Changing an antibody Fv against ZapA

The target is the cell division protein ZapA from a Bacillota bacterium, and the binder is an antibody Fv. The site is almost entirely helical, mixing acidic and other polar side chains with exposed hydrophobic ones.

Target sequence: MGEDRNKVNVRIFGEEYTLKGRANPEYIKEIAHYVDAIMQEIKERNPKLASTQVAVLAAVNIADLYFTSRWNEKGWAAREKGDDKPEGGEE

Starting Fv: VH: EVQLVESGGGLVQPGGSLRLSCAASGFTFNIYAMNWVRQAPGKGLEWVGFIRTLLGETTTEYSTSVKGRFTISRDNSKNTLYLQMNSLRAEDTAVYYCARGIYPGYLQFWGQGTLVTVSS VL: DIQMTQSPSSLSASVGDRVTITCRASSSVRYLHWYQQKPGKAPKLLIYDASTLQSGVPSRFSGSGSGTDYTLTISSLQPEDFATYYCQQYSSSTITFGQGTKLEIK

Predicted structure:
Amino acid sequence: MGEDRNKVNVRIFGEEYTLKGRANPEYIKEIAHYVDAIMQEIKERNPKLASTQVAVLAAVNIADLYFTSRWNEKGWAAREKGDDKPEGGEE
Amino acid sequence: EVQLVESGGGLVQPGGSLRLSCAASGFTFNIYAMNWVRQAPGKGLEWVGFIRTLLGETTTEYSTSVKGRFTISRDNSKNTLYLQMNSLRAEDTAVYYCARGIYPGYLQFWGQGTLVTVSS
Amino acid sequence: DIQMTQSPSSLSASVGDRVTITCRASSSVRYLHWYQQKPGKAPKLLIYDASTLQSGVPSRFSGSGSGTDYTLTISSLQPEDFATYYCQQYSSSTITFGQGTKLEIK
């Protein structure tokens, strides 16, 4: 396969995916590895979760990191609560 | 540019205490898991502990060699990681590195280290 | 805790040689990474997840293995490859390094 196609084979949470796009293949492999690691850790802490539930919680975690980084970047009052995040037992 | 700079090392007597700092810059500090790893002179690498956030919950984990004596904390407003070391022993003598990763066991970036010497 | 044992503890080799370093875990590990450390420097990540090269790492480095047995291979040793190599596991909440393999110039 030539460099022009940017096809990357990855394994995430036990399943194989072929990801295609213009992004750097090394970057794609690294973010796939990150998602796999987060899903594995969520499953370990909550062994009864179905794979789809693990995937949703991984997405929630990533979204939380995204908004938290934007909040600190914008200098909002997040530090009045520290790293306060919703945790009302819905994990 | 990503930088991690450890400080606070020095000479301390057995039974003493010392606080190490790791100043971070060039990246969004709060989203990364942070680790302490040490290396005794002439010896291999030994993981000390990490601090990480998952689903809004911040947790710490420690190697058995330091659990109960060392405490890891972070101050996201100051982009600083800390290691509070209590009840120090001669075997704690080492260079202490901080390292970051997007998850704890992925030590992609390392500081230069700070030397702690525990001796009477 | 999972023990990580590297073999050999040290070896001497010449530029151009093929070098193989092994890492054995006392039980199956979830993730296995390889690091290079030169004297007076911090470790540098080479390979993550057994076989994936970190960005910027030369293709002469490769990794393989699963479960308890892992291998780092340098296909044609270069002068800058003389260093100490560590394997590292991550399973659940623990991180363990191997004792290191010192690679010296012959």

Residues marked heavy or light belong to the antibody, and all others to ZapA. Numbering runs sequentially along each chain, not by an antibody scheme. Each step modifies the best design so far, called the template. All structures and binding outcomes here are predicted, not measured.

1. Heavy isoleucine 102, which rests against Tyr34 from CDR-H3, changes to asparagine. The variant is predicted to bind far worse, so the template stays. Asparagine still meets Tyr34, but neighbouring heavy Tyr103 leaves His33 for Tyr34 and Ile38, and heavy Leu54 loses Ile38. That rearrangement may matter more than the polar side chain itself.

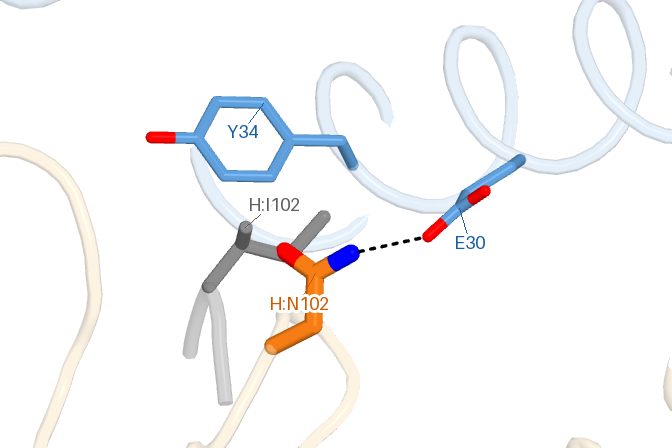
Heavy isoleucine 102 to asparagine beside Glu30 and Tyr34, with the old side chain gray, the new one orange and target residues blue. These views use one predicted model apiece and draw its polar contacts as dashes; only those that persist from model to model count as bonds in the text.

2. This step changes heavy threonine 53 to serine, heavy leucine 54 to phenylalanine and light tyrosine 48 to phenylalanine. In CDR-H2, the threonine grazes Asn61 and the leucine lies against Ile38, Ile42 and Arg45. The framework tyrosine contacts His33 and hydrogen-bonds to the Glu30 backbone. By the model, this combination is less likely to bind. The serine makes only glancing contacts, and heavy Phe54 adds Glu41. Light Phe48 keeps His33 but lacks the hydroxyl for the backbone bond, a plausible cost that is not isolated here.

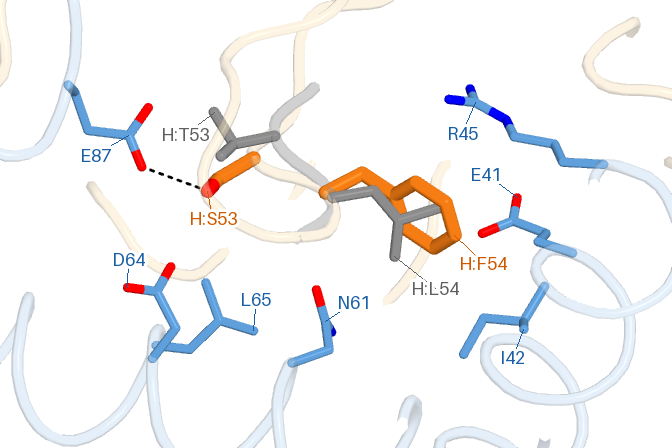
Heavy leucine 54 to phenylalanine and threonine 53 to serine, near Glu41, Ile42, Arg45, Asn61 and Leu65.

3. Heavy leucine 55 changes to glutamate. The leucine nestles against Ile42, Leu57 and Asn61, and its backbone hydrogen-bonds to Asn61. Predicted binding is far weaker. The model cannot place this variant reliably, so its contacts are unknown, but a carboxylate probably fits poorly among those hydrophobic side chains.

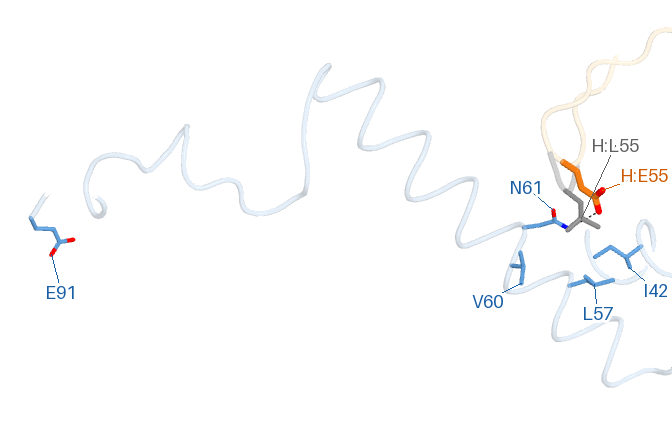
Heavy leucine 55 to glutamate, with Ile42, Leu57, Val60 and Asn61.

4. The changes are heavy leucine 54 to phenylalanine, light tyrosine 48 to glutamate and light aspartate 49 to serine. The leucine covers Ile38, Ile42 and Arg45, both light residues contact His33, and the tyrosine also bonds to the Glu30 backbone. Together they are predicted to destabilize the complex. The antibody shifts, with heavy Phe54 trading Ile38 for Glu41 and Asn61. Light Glu48 only brushes His33 and light Ser49 finds no lasting partner, suggesting a loosened hold around that histidine.

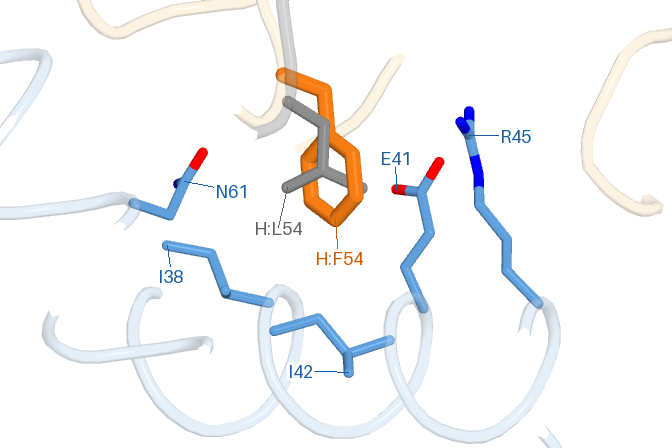
Heavy leucine 54 to phenylalanine, among Ile38, Glu41, Ile42, Arg45 and Asn61.

5. Heavy isoleucine 31 changes to proline, and heavy tyrosine 106 to proline. The isoleucine, in CDR-H1, touches Leu65, while the tyrosine, in CDR-H3, leans on Glu30 and hydrogen-bonds to it. The variant is predicted to bind better and becomes the template. Heavy Pro31 makes a backbone hydrogen bond to Tyr34, heavy Pro106 sits against His33, and heavy Thr53 takes up Leu65. Proline restricts the backbone and may hold these loops in a suitable shape, though neither change can be credited alone.

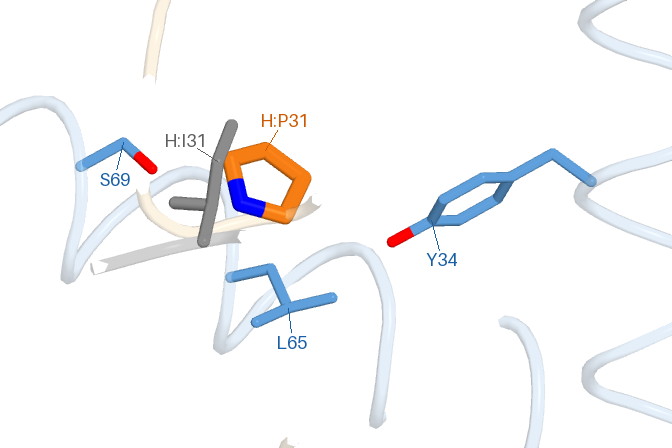
Heavy isoleucine 31 to proline, with Tyr34, Leu65 and Ser69.

6. This step changes heavy arginine 52 to tryptophan, light arginine 30 to histidine and light tyrosine 31 to aspartate. The arginines form salt bridges with Glu41 and Glu44 respectively, and the tyrosine contacts His33, Asp36 and Ala37. The model rates binding far less likely. No trustworthy arrangement emerges. Removing positive charges and adding a negative one probably suits this acidic stretch badly.

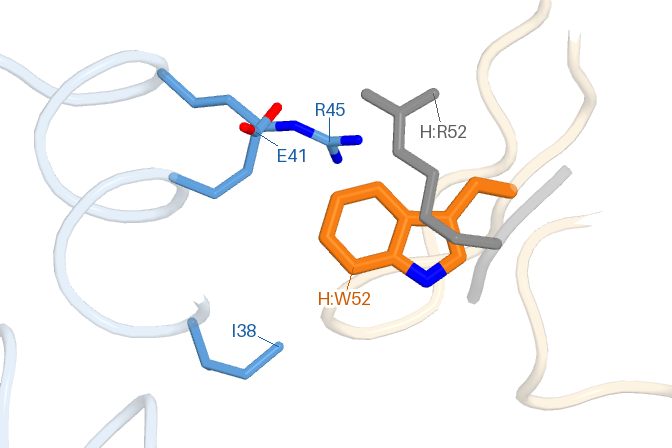
Heavy arginine 52 to tryptophan, with Ile38, Glu41 and Arg45.

7. Heavy isoleucine 102 changes to asparagine again, now in a template where it touches Glu30, His33 and Tyr34. The result is predicted to bind far more weakly. Asparagine merely skims Glu30 and His33, and hydrogen bonds disappear between heavy Pro31 and Tyr34, heavy Gly105 and His33, and light Tyr48 and Glu30. In this setting, isoleucine seems to help seat the surrounding residues.

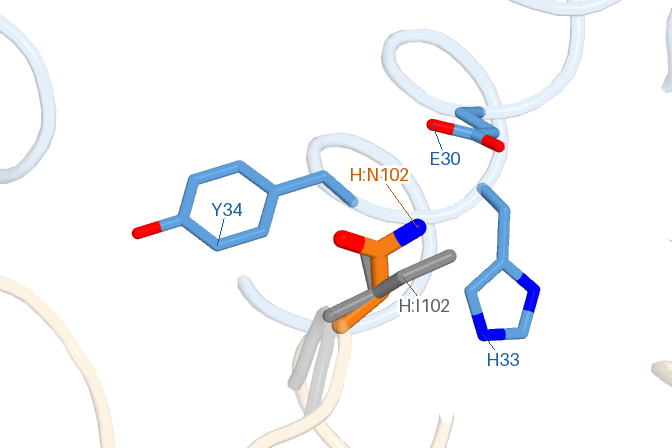
Heavy isoleucine 102 to asparagine, next to Glu30, His33 and Tyr34.

8. Heavy glycine 105, whose backbone hydrogen-bonds to His33, changes to serine. This is predicted to stabilize the complex and is carried into the template. The same bond persists and nothing new appears, so contacts do not explain the gain. Serine may simply make CDR-H3 less flexible.

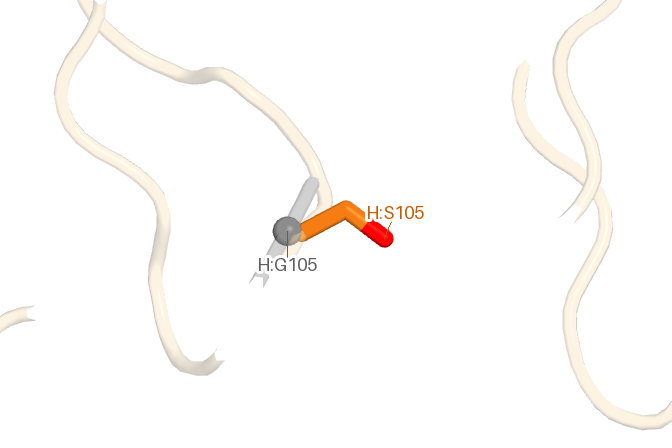
Heavy glycine 105 to serine, with no target residue near enough to draw.

9. The changes are heavy proline 31 to leucine, heavy leucine 54 to histidine and light tyrosine 48 to glutamine. Beforehand, the proline backbone bonds to Tyr34, the leucine spans Ile38, Glu41, Ile42 and Arg45, and the tyrosine bonds to the Glu30 backbone. The set is predicted to bind worse. Heavy Leu31 keeps the Tyr34 bond and adds Leu65, but heavy His54 gives up Ile38 and light Gln48 loses the Glu30 bond. Those losses may outweigh the added packing.

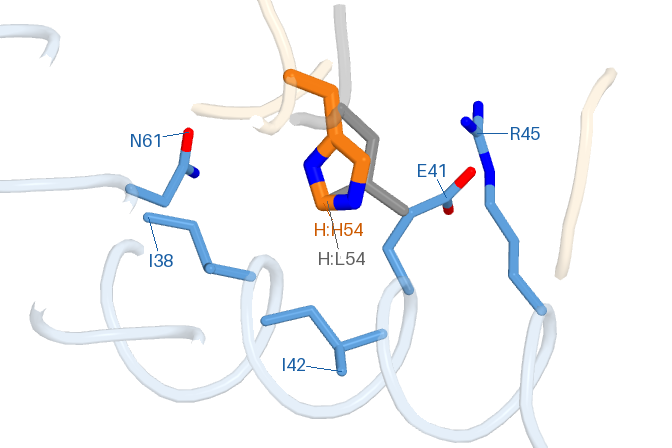
Heavy leucine 54 to histidine, among Ile38, Glu41, Ile42, Arg45 and Asn61.

10. Light tyrosine 48, the partner of the Glu30 backbone, changes to glutamate on its own. Binding is predicted to be far worse. The glutamate loses that bond and hardly reaches His33, while several heavy-chain contacts also vanish. It is probably too short to stand in for tyrosine, and its charge may be unwelcome near Glu26 and Glu30.

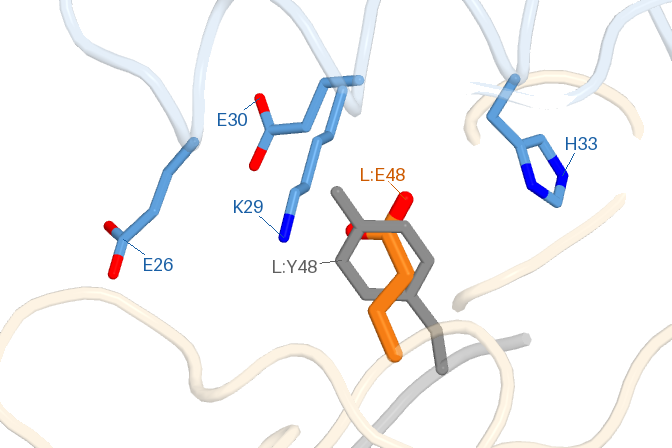
Light tyrosine 48 to glutamate, with Glu26, Lys29, Glu30 and His33.

11. Light tyrosine 31 changes to valine in CDR-L1, where its ring lies against His33 and Ala37 and it hydrogen-bonds to Asp36. The change is predicted to destabilize the complex greatly. Valine keeps no consistent contact with ZapA, and heavy Leu54 loses Ile38 and Ile42. The position appears to need tyrosine's reach and hydroxyl.

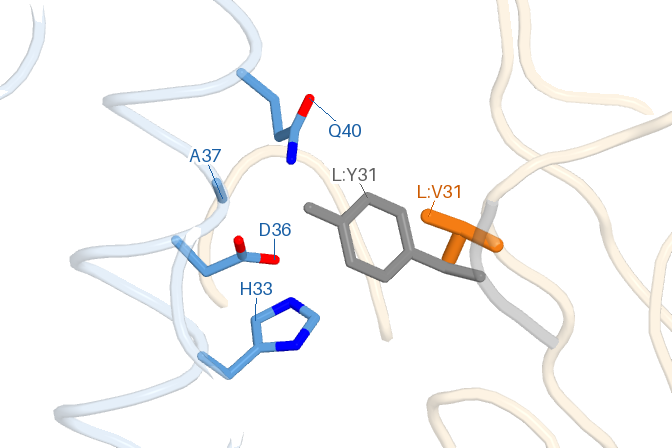
Light tyrosine 31 to valine, with His33, Asp36, Ala37 and Gln40.

12. Heavy arginine 52 changes to tyrosine, and heavy glutamine 108 to arginine. The original arginine pairs with Glu41, though close to the positive Arg45, and the glutamine hydrogen-bonds to Glu30. By the model, the variant is less likely to bind. Heavy Tyr52 hydrogen-bonds to Glu41 and Arg45, and heavy Arg108 forms a salt bridge with Glu30. These look reasonable, so the cause is unclear, but losing the Glu41 salt bridge may contribute.

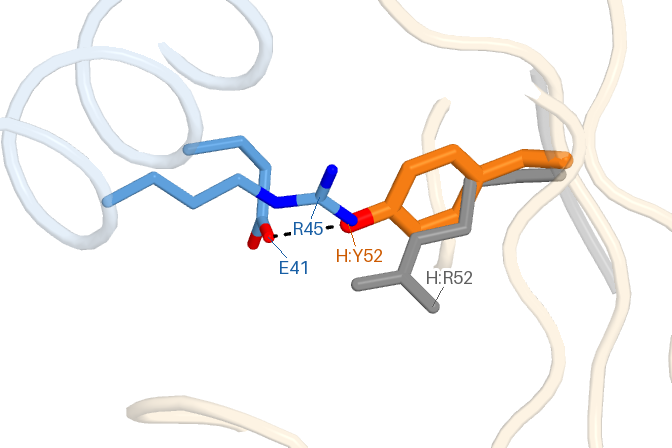
Heavy arginine 52 to tyrosine, beside Glu41 and Arg45.

13. This step changes heavy leucine 54 to asparagine and light serine 55 to arginine. The leucine contacts Ile38, Glu41, Ile42 and Arg45, and the serine, in CDR-L2, hydrogen-bonds to Glu26. The prediction is weaker binding. Asparagine exchanges all that packing for a hydrogen bond to Glu41, while arginine lies against Glu26 without forming a salt bridge. Lost hydrophobic cover is a likely factor, though either change could be responsible.

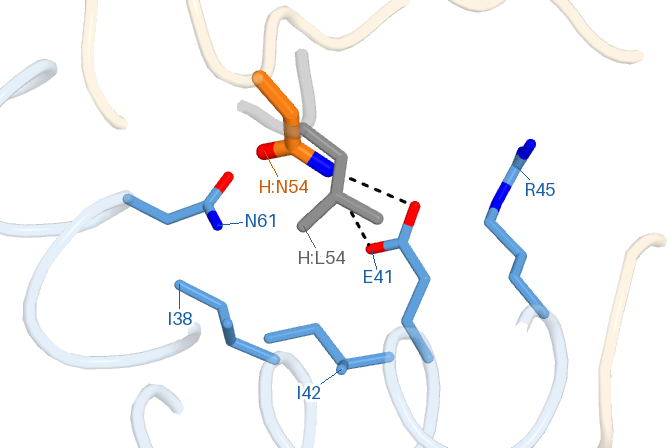
Heavy leucine 54 to asparagine, among Ile38, Glu41, Ile42, Arg45 and Asn61.

14. Heavy tyrosine 103 changes to arginine. The tyrosine fits against Tyr34, Ala37, Ile38 and Glu41 and hydrogen-bonds to that glutamate. This variant is predicted to bind far worse. Arginine retains much of the packing, bonds to Tyr34 and forms a salt bridge with Glu41, so its own contacts do not explain the drop. Perhaps burying a charge in this largely hydrophobic patch costs more than the bridge returns.

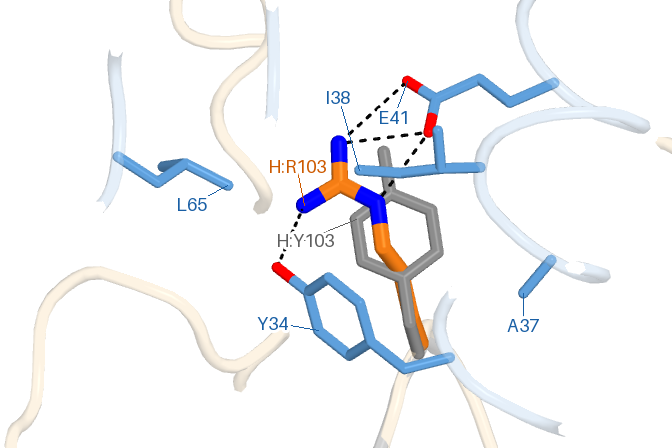
Heavy tyrosine 103 to arginine, with Tyr34, Ala37, Ile38, Glu41 and Leu65.

15. The changes are heavy asparagine 30 to isoleucine, heavy threonine 53 to isoleucine and heavy isoleucine 102 to asparagine. In the template, the first touches Ser69, the second Leu65, and the third Glu30, His33 and Tyr34. The combination is predicted to bind more tightly and becomes the template. Heavy Ile30 reaches Thr68 and Asn72, heavy Ile53 stays against Leu65, and the backbone of heavy Asn76 bonds to Asn72. Heavy Asn102 keeps His33 and Tyr34, while heavy Leu54 retains only Arg45. Since the change at heavy 102 fares badly alone in earlier templates, the new isoleucines may compensate for it, or heavy Ser105 may help accommodate it.

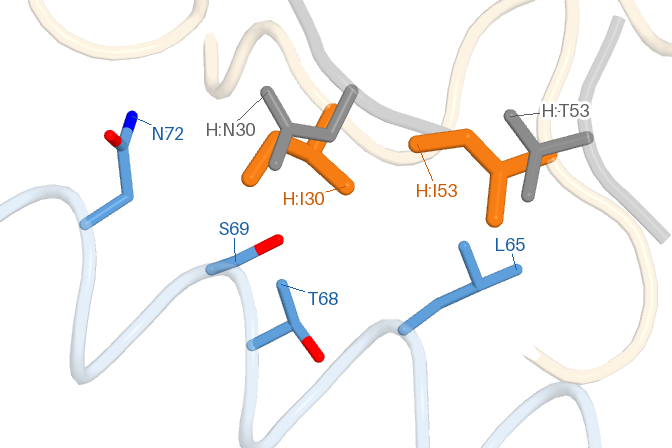
Heavy asparagine 30 to isoleucine and threonine 53 to isoleucine, with Leu65, Thr68, Ser69 and Asn72.

The best design overall comes from step 15 and carries heavy Ile30, Pro31, Ile53, Asn102, Ser105 and Pro106, with the light chain unchanged. It is predicted to bind far better than the starting Fv, and its interface is modelled with confidence.

Final Fv: VH: EVQLVESGGGLVQPGGSLRLSCAASGFTFIPYAMNWVRQAPGKGLEWVGFIRILLGETTTEYSTSVKGRFTISRDNSKNTLYLQMNSLRAEDTAVYYCARGNYPSPLQFWGQGTLVTVSS VL: DIQMTQSPSSLSASVGDRVTITCRASSSVRYLHWYQQKPGKAPKLLIYDASTLQSGVPSRFSGSGSGTDYTLTISSLQPEDFATYYCQQYSSSTITFGQGTKLEIK

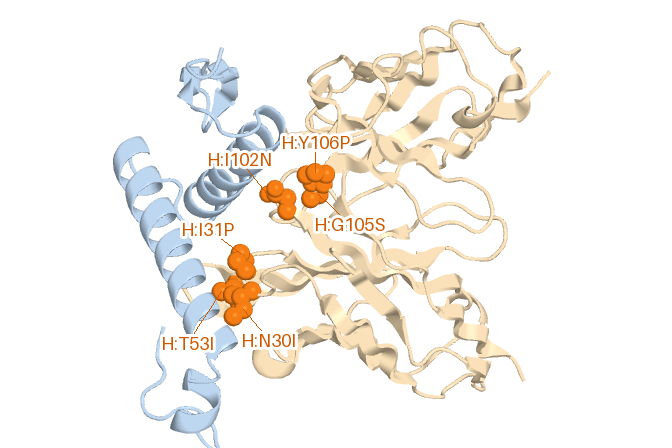
The whole final complex, with ZapA pale blue, the Fv pale orange and side chains that differ from the start as orange spheres.

Against this target, the predictions favor tyrosines along the helix from Glu30 to Glu41: light Tyr48 at the Glu30 backbone, light Tyr31 at His33, Asp36 and Ala37, and heavy Tyr103 over Tyr34, Ala37 and Ile38. They also favor leucine over glutamate at heavy 55, which ends up against Val60 and Asn61. Single changes support each of these. The case for keeping heavy Arg52 paired with Glu41, and for leucine at heavy 54, rests only on combined changes.

The predicted gains come with less flexible residues at heavy 31, 105 and 106, and with branched hydrophobic side chains at heavy 30 and 53 facing Leu65, Thr68 and Asn72, though only the serine at heavy 105 is tested alone. Heavy 102 depends on context, accepting asparagine only alongside other changes. The predictions argue against glutamate at heavy 55 or light 48, against shortening the light-chain tyrosines at 31 and 48, and against trading the ring of heavy Tyr103 for a charge, even one that makes a salt bridge.